# Substitutions in a nanobody designed against a type II secretion system protein

The target is a type II secretion system protein from Pseudomonadota.

Target sequence: MARNRNAGDLIMKLFSRYALAAALLALGGCSVWPVNQDPDGMAYRRNANQVVEAIQAYKQDKGVWPSSLAALTPAYILALPDEPHLEYHPYDGSVLYHFIPQWPQLRPVYCQSVGATTEWRCKEKLI

Starting nanobody, numbered sequentially along its chain: QVQLQESGGGLVQAGGSLRLSCTASGRTSSIKVMGWFRQAPGKEREFVATVLRSKGITDYADSVKGRFTISRDNAKNTVYLQMNSLKPEDTAVYYCAAGDLLVGRRPSAYDYWGQGTQVTVSS

The predicted pose of the binder on its target:
């Protein structure tokens, strides 16, 4: 029942959460990774974060959200990433993407940014 | 880490040409974009050109379009800036820059910088 809140225990904290998440996934389904930590999802997250940061830069410079992601190129991001496909919401600058995790988890995971930020809310779509 | 080394600067007459080179060394596998910025005395650093290494997509500042061409040689981790029809206004220190991200024209978004090479265009 030790709490791992000490400074410098980040690795232990990650291992504890990872081990617990793996056990919960084994009990509740076929996923090997937590929804937010799947390696394919993390690679997509890195690309999506680049686009979100370009959206933020556009807003800071222009005072409005871009009307489309195409408006970011080339000045704010040289090219949009090939993956993932991003759904963009100009009203609040938020984006949504999905991916299918590596085997054995084969159900889509959907991630939406909290507004135009690099904070993500992800969920697995069961049907 | 990544080090960038520029070469090819110098003195040239207006209307002339120069070719700059920049070679990346170190942990270069993460680099997605490479490009050039320049800074004249008393001015802010300005974007010149950039290239996406994987696809060869390029972007140029309006002031250099049609005169400058950026190209890459990924096998040598090198980018080139061919500068034609040079004007005295092109006189500056030219900096090579590289980024791990798909960055655009903002210098603050680039992760690695060279020491710079002087280009002087005389009238």
């Amino acid at each position: 029942m030790a709490r791992n809140r000490n400074a410098g225990d980040l690795i232990m904290k990650l291992f504890s959460r990872y081990a617990l998440a793996a056990a919960l996934l084994a009990l509740g389904g076929c996923s090997v990774w937590p929804v937010n930590q799947d390696p394919d999802g993390m690679a997509y997250r890195r690309n999506a974060n680049q686009v979100v940061e370009a959206i933020q830069a556009y807003k800071q410079d222009k005072g409005v959200w871009p009307s489309s992601l195409a408006a970011l190129t080339p000045a704010y991001i040289l090219a949009l990433p090939d993956e993932p496909h991003l759904e963009y919401h100009p009203y609040d600058g938020s984006v949504l993407y999905h991916f299918i995790p590596q085997w054995p988890q084969l159900r889509p995971v959907y991630c939406q940014s909290v507004g135009a930020t690099t904070e993500w809310r992800c969920k697995e779509k069961l049907i | 880490q990544v080090q960038l080394q520029e070469s090819g600067g110098g003195l040239v007459q207006a209307g002339g040409s120069l070719r700059l080179s920049c070679t990346a060394s170190g942990r270069t596998s993460s680099i997605k974009v490479m490009g050039w910025f320049r800074q004249a005395p008393g001015k802010e650093r300005e974007f010149v050109a950039t290239v996406l290494r994987s696809k060869g997509i390029t972007d140029y500042a309006d002031s250099v379009k049609g005169r400058f061409t950026i190209s890459r040689d990924n096998a040598k981790n090198t980018v080139y800036l061919q500068m034609n029809s040079l004007k005295p206004e092109d006189t500056a220190v030219y900096y090579c820059a590289a980024g791990d991200l798909l960055v655009g024209r903002r210098p603050s978004a680039y992760d690695y910088w060279g020491q710079g090479t002087q280009v002087t265009v005389s009238s």

Every structure and binding outcome here is a computed prediction, and none comes from a measurement.

## L102P

Does binding to the target get worse or better with the L102P variant?

Result: Worse, the prediction says. In the binder's CDR3 loop, Leu102 rests against target Ile77 and Pro81, while its backbone hydrogen-bonds to target Gln50 and the backbone of target Leu78. The variant has no reliable binding pose. Proline lacks an amide hydrogen and restricts the backbone, so it probably disturbs this pairing.

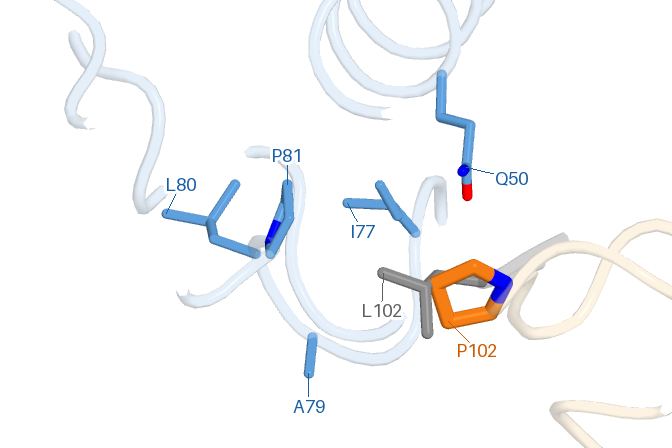
L102P laid onto the parent pose, with the old side chain gray, the new one orange, and target Gln50, Ile77 and Pro81 among the blue residues. These views use one predicted model apiece and draw its polar contacts as dashes; the text goes by what most predictions agree on, which may be fewer bonds.

## L102I

Suppose we introduce L102I. What happens to binding?

Result: Predicted binding stays put. Ile102 keeps the backbone hydrogen bonds and lies against target Ile77, Leu78 and Ala79, giving up Pro81. Its binder neighbour Val103 loses a backbone hydrogen bond to target Leu78. Gains and losses may roughly cancel, and the parent sequence keeps leucine.

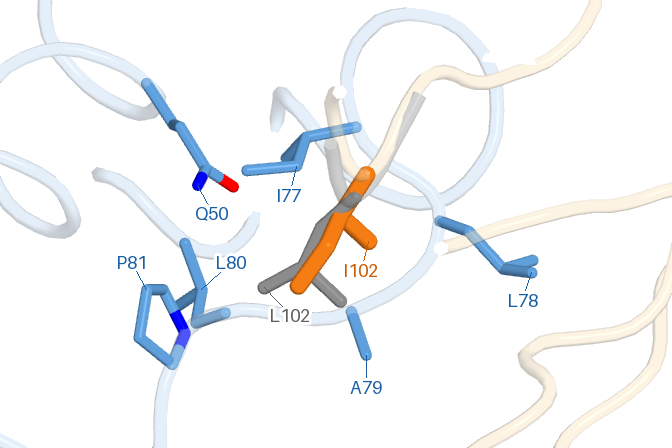
L102I beside target Gln50 and the stretch from Ile77 to Pro81.

## T50M

Is binding preserved, improved or reduced following T50M?

Result: Greatly reduced, by prediction. The binder's Thr50, in CDR2, sits against target Leu78, as do binder Leu52 and Ile57. With methionine, the nanobody cannot be placed with confidence. A hydrophobic side chain should suit a leucine partner, but this one may be too long for the space.

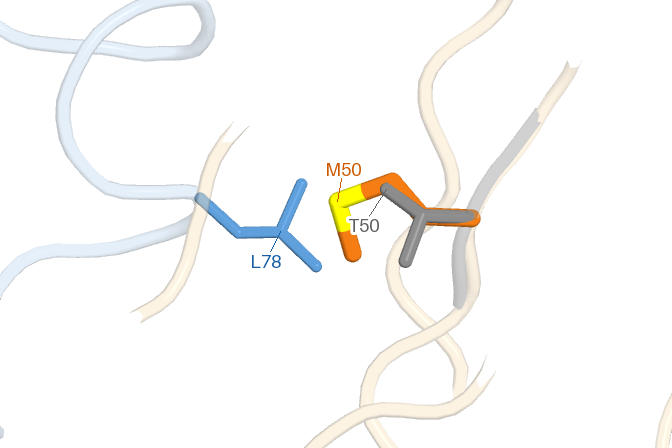
T50M laid onto the parent pose, beside target Leu78.

## T50L

Could T50L give the binder a tighter hold on the target?

Result: No, a much looser hold is expected. Threonine's contact with target Leu78 gives way to a complex with no dependable arrangement. Leucine is shorter than methionine but still bulkier than threonine, so crowding is again a plausible cause.

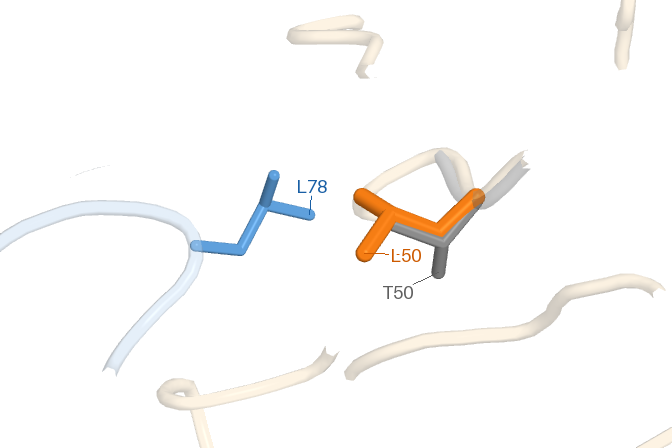
T50L superimposed on the parent pose, with target Leu78.

## T50W

Following T50W, how does binding compare with that of the parent sequence?

Result: The variant is predicted to bind far worse. Tryptophan puts a large, rigid ring system where threonine meets target Leu78, and no convincing pose emerges. Methionine, leucine and tryptophan differ in shape yet fare alike, which suggests that size is the shared problem.

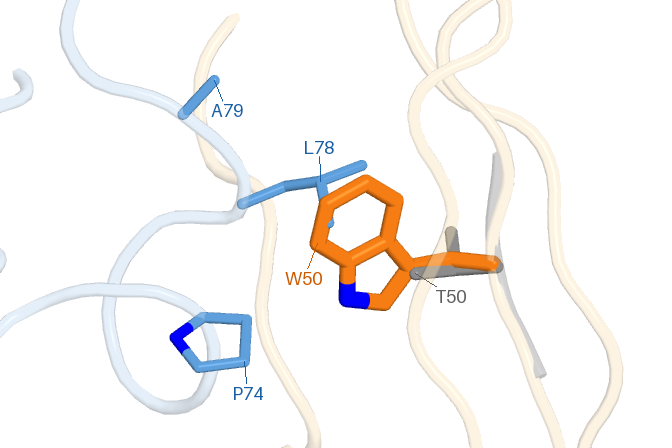
T50W laid onto the parent pose, near target Pro74, Leu78 and Ala79.

## G104E

Can you tell whether binding gets worse or better with G104E?

Result: Much worse, according to the prediction. Gly104 in the binder's CDR3 only grazes the target loop from Pro74 to Leu78, and the glutamate variant finds no settled position. Light contact need not mean spare room: having no side chain may be what lets CDR3 lie so close.

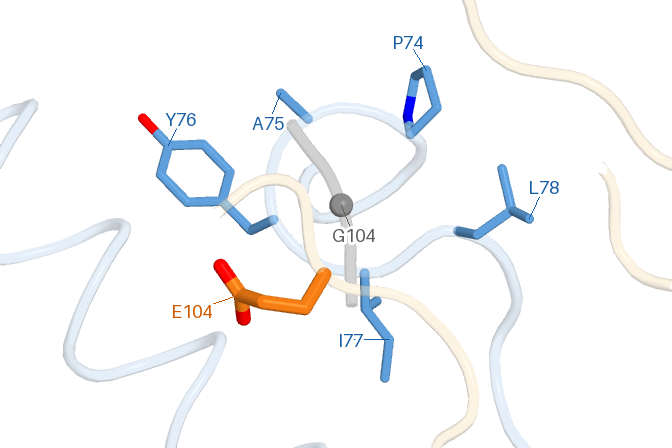
G104E beside target residues Pro74 to Leu78.

## D59W

If we introduce D59W, what happens to binding?

Result: Computed binding decreases. Asp59 in the binder's CDR2 leans on target Pro74. Aromatic rings often stack well on proline, yet this variant yields no trustworthy pose. Tryptophan may be too large to make that contact without displacing its neighbours.

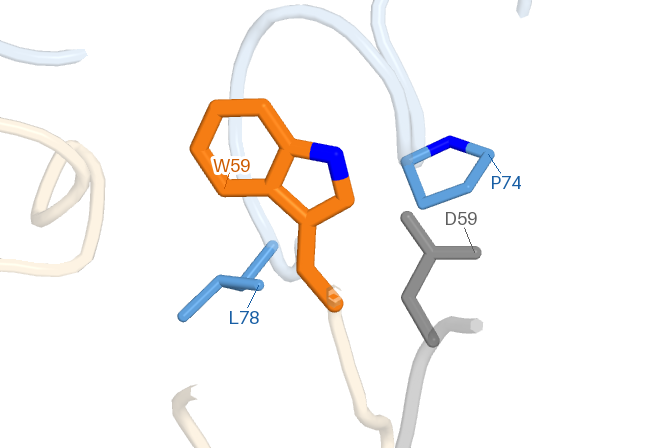
D59W with target Pro74 and Leu78.

## L52I

Does L52I leave binding preserved, improved or reduced?

Result: Reduced, in the prediction. Binder Leu52 belongs to the CDR2 group around target Leu78, and with isoleucine the binder's placement becomes uncertain. These side chains have the same size but branch at different points, so the fit here seems to depend on shape as well as hydrophobicity.

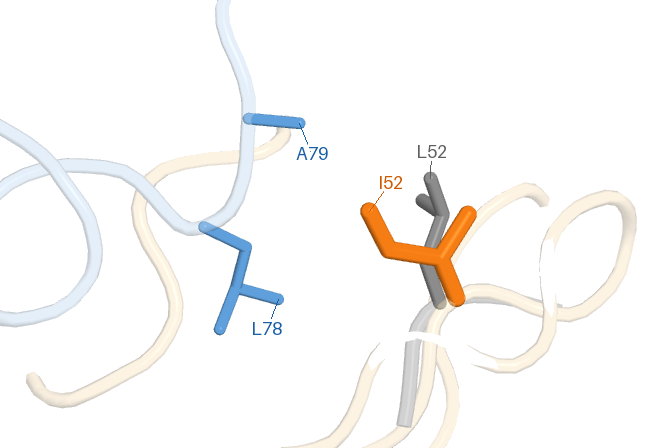
L52I next to target Leu78 and Ala79.

## G104M

Could G104M tighten the binder's hold?

Result: No, the modelled hold is far looser. Where glycine skims target Pro74 to Leu78, methionine leaves no well-defined complex. Because methionine is uncharged, the similar result with glutamate is unlikely to reflect charge alone.

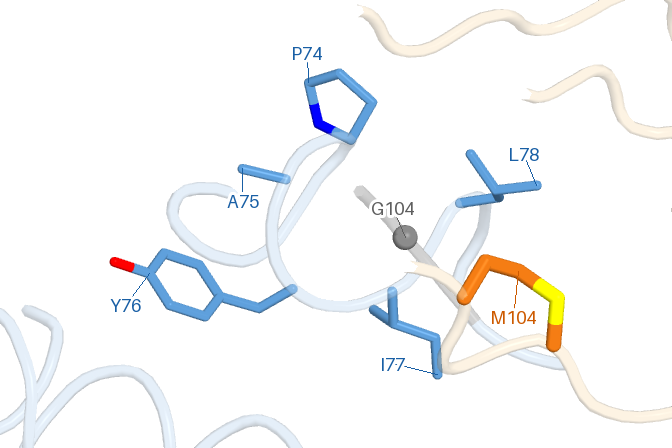
G104M alongside target Pro74 to Leu78.

## L102F

How does the L102F variant compare with the parent sequence in binding?

Result: It is expected to bind worse. Leucine fits against target Ile77 and Pro81, whereas phenylalanine gives no reliable pose. Since isoleucine is tolerated, the broad ring may be pushing the binder's backbone away from its hydrogen-bonding partners.

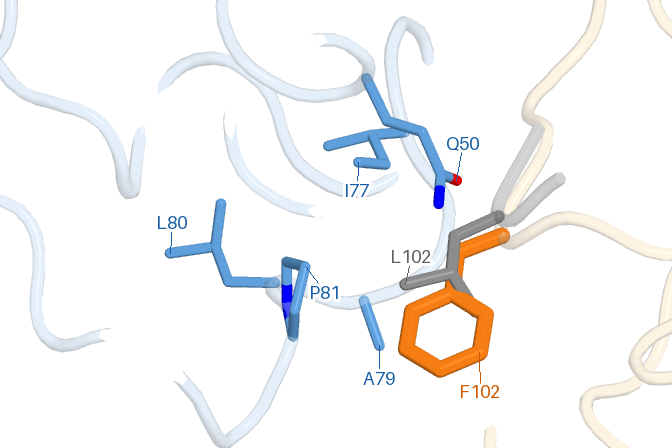
L102F among target Gln50, Ile77, Ala79, Leu80 and Pro81.

## L102Q

Does binding get worse or better with L102Q?

Result: Most likely neither, as predicted. Gln102 gives up leucine's hydrophobic contacts but keeps the backbone bonds to target Gln50 and Leu78, and adds a hydrogen bond to the backbone of target Ala79. Binder Val103 again loses its bond to target Leu78. Both tolerated substitutions at position 102 preserve its backbone bonding, which may matter more than hydrophobicity. The parent sequence is unchanged.

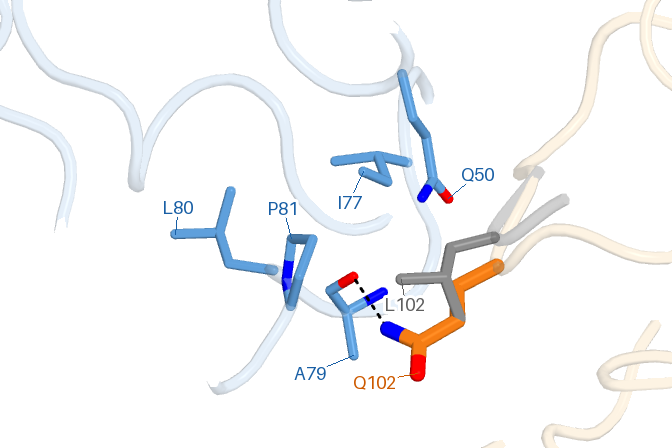
L102Q with target Gln50, Ile77, Ala79, Leu80 and Pro81.

## L101G

Suppose we introduce L101G. What happens to binding?

Result: Predicted binding increases. Leu101 in the binder's CDR3 presses on Gln50 in a target helix, while glycine hardly reaches it. Losing a contact does not itself explain the gain. Less bulk or a more flexible backbone may let the loop settle more comfortably. L101G is carried forward in the parent sequence.

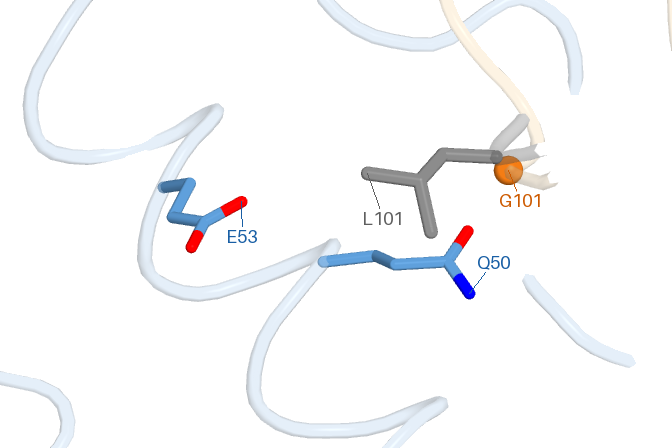
L101G near target Gln50 and Glu53.

## D100E

Is binding preserved, improved or reduced following D100E?

Result: Preserved, by prediction. Neither aspartate nor glutamate at this CDR3 position makes lasting contact with the target. The substitution keeps the negative charge and adds a little length, which the interface apparently does not feel. The parent sequence retains Asp100.

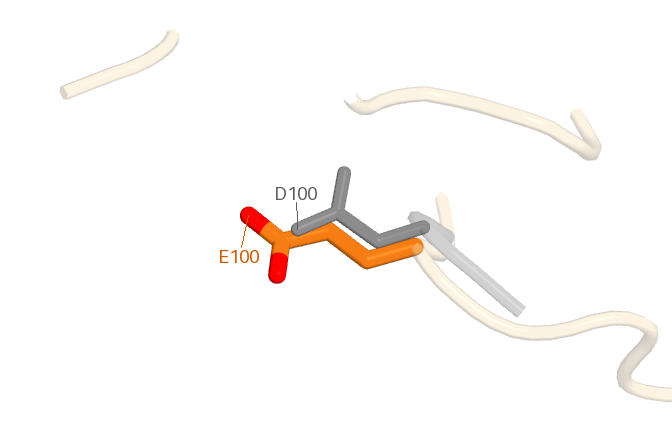
D100E, with no target residue close enough to be drawn.

## G104R

Could G104R give the binder a tighter hold?

Result: No, a far looser hold is predicted. Glycine's close pass along target Pro74 to Leu78 is replaced by no clear binding arrangement. Negative, neutral and positive side chains all carry a large penalty here, pointing to a lack of room or a backbone shape that only glycine adopts easily.

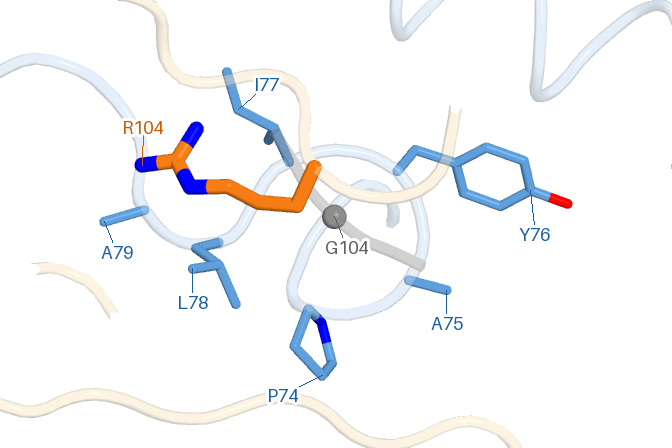
G104R beside target residues Pro74 to Ala79.

## V103I

Following V103I, how does binding compare with that of the parent sequence?

Result: The variant is predicted to bind far better. In the binder's CDR3, Val103 offers a backbone hydrogen bond to target Leu78, whereas Ile103 nestles against target Gln50 and Ile77. The binder shifts, so that its Arg105 loses a backbone bond to target Ala75 and its Arg106 leaves target Ala57. The extra carbon plausibly fills space between the target's helix and loop well enough to outweigh those losses. V103I joins L101G in the parent sequence.

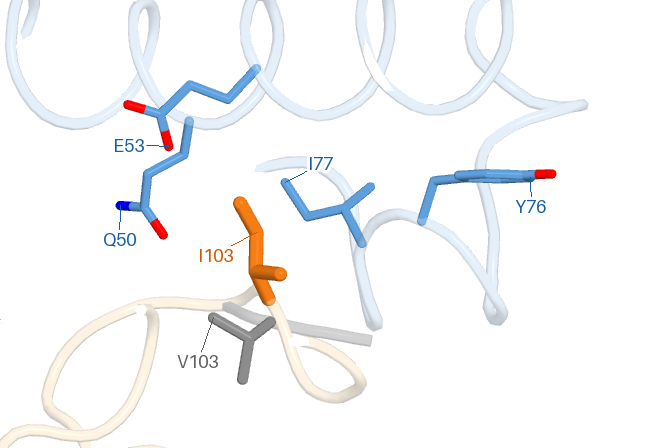
V103I among target Gln50, Glu53, Tyr76 and Ile77.

## R105F

Can you tell whether binding gets worse or better with R105F?

Result: Worse, the prediction says. Arg105 in the binder's CDR3 lies against target Ala75, while phenylalanine meets target Tyr76 instead. The binder moves, breaking the salt bridge from its Lys55 to target Asp82 and the contact of its Asp59 with target Pro74. The new aromatic contact seems not to repay these losses in CDR2, and arginine stays.

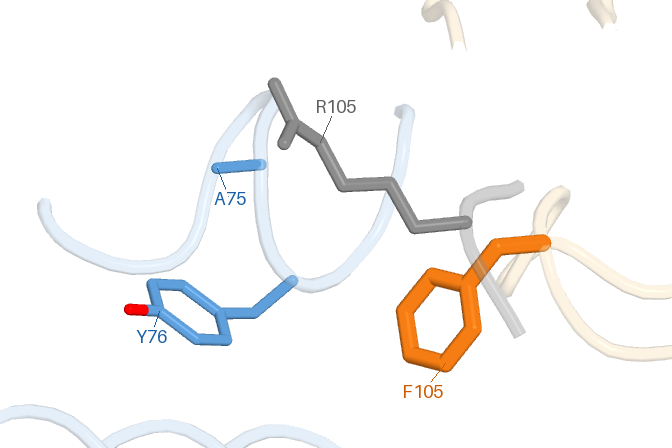
R105F with target Ala75 and Tyr76.

## What the target wants from a binder

The best design combines L101G and V103I. It is predicted to bind far better than the starting nanobody, with moderate confidence in the modelled interface.

Final sequence: QVQLQESGGGLVQAGGSLRLSCTASGRTSSIKVMGWFRQAPGKEREFVATVLRSKGITDYADSVKGRFTISRDNAKNTVYLQMNSLKPEDTAVYYCAAGDGLIGRRPSAYDYWGQGTQVTVSS

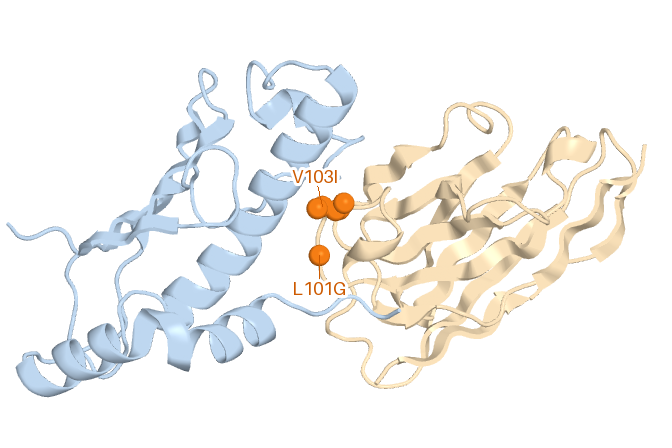
The whole final complex, with the target pale blue, the binder pale orange and the L101G and V103I positions as orange spheres.

The predictions favor a binder that grips the target loop from Pro74 to Asp82, centred on Leu78. Binder Val33, Thr50, Leu52 and Ile57 surround that leucine, with compact threonine preferred at 50 and leucine's particular shape at 52. On either side, binder Asp59 touches target Pro74 and the positive Lys55 pairs with target Asp82.

In CDR3, they favor a residue at 102 that keeps its backbone bonded to target Gln50 and Leu78, as leucine, isoleucine and glutamine do. Glycine is preferred at 101 and 104, and isoleucine at 103, where it reaches target Gln50 and Ile77. Binder Arg105 rests on target Ala75, and binder Arg106 forms a salt bridge with Glu53 in the target helix.

The predictions argue most strongly against adding a side chain at binder position 104 or a bulky hydrophobic one at 50. They also disfavor proline or phenylalanine at 102, isoleucine at 52, tryptophan at 59 and phenylalanine at 105.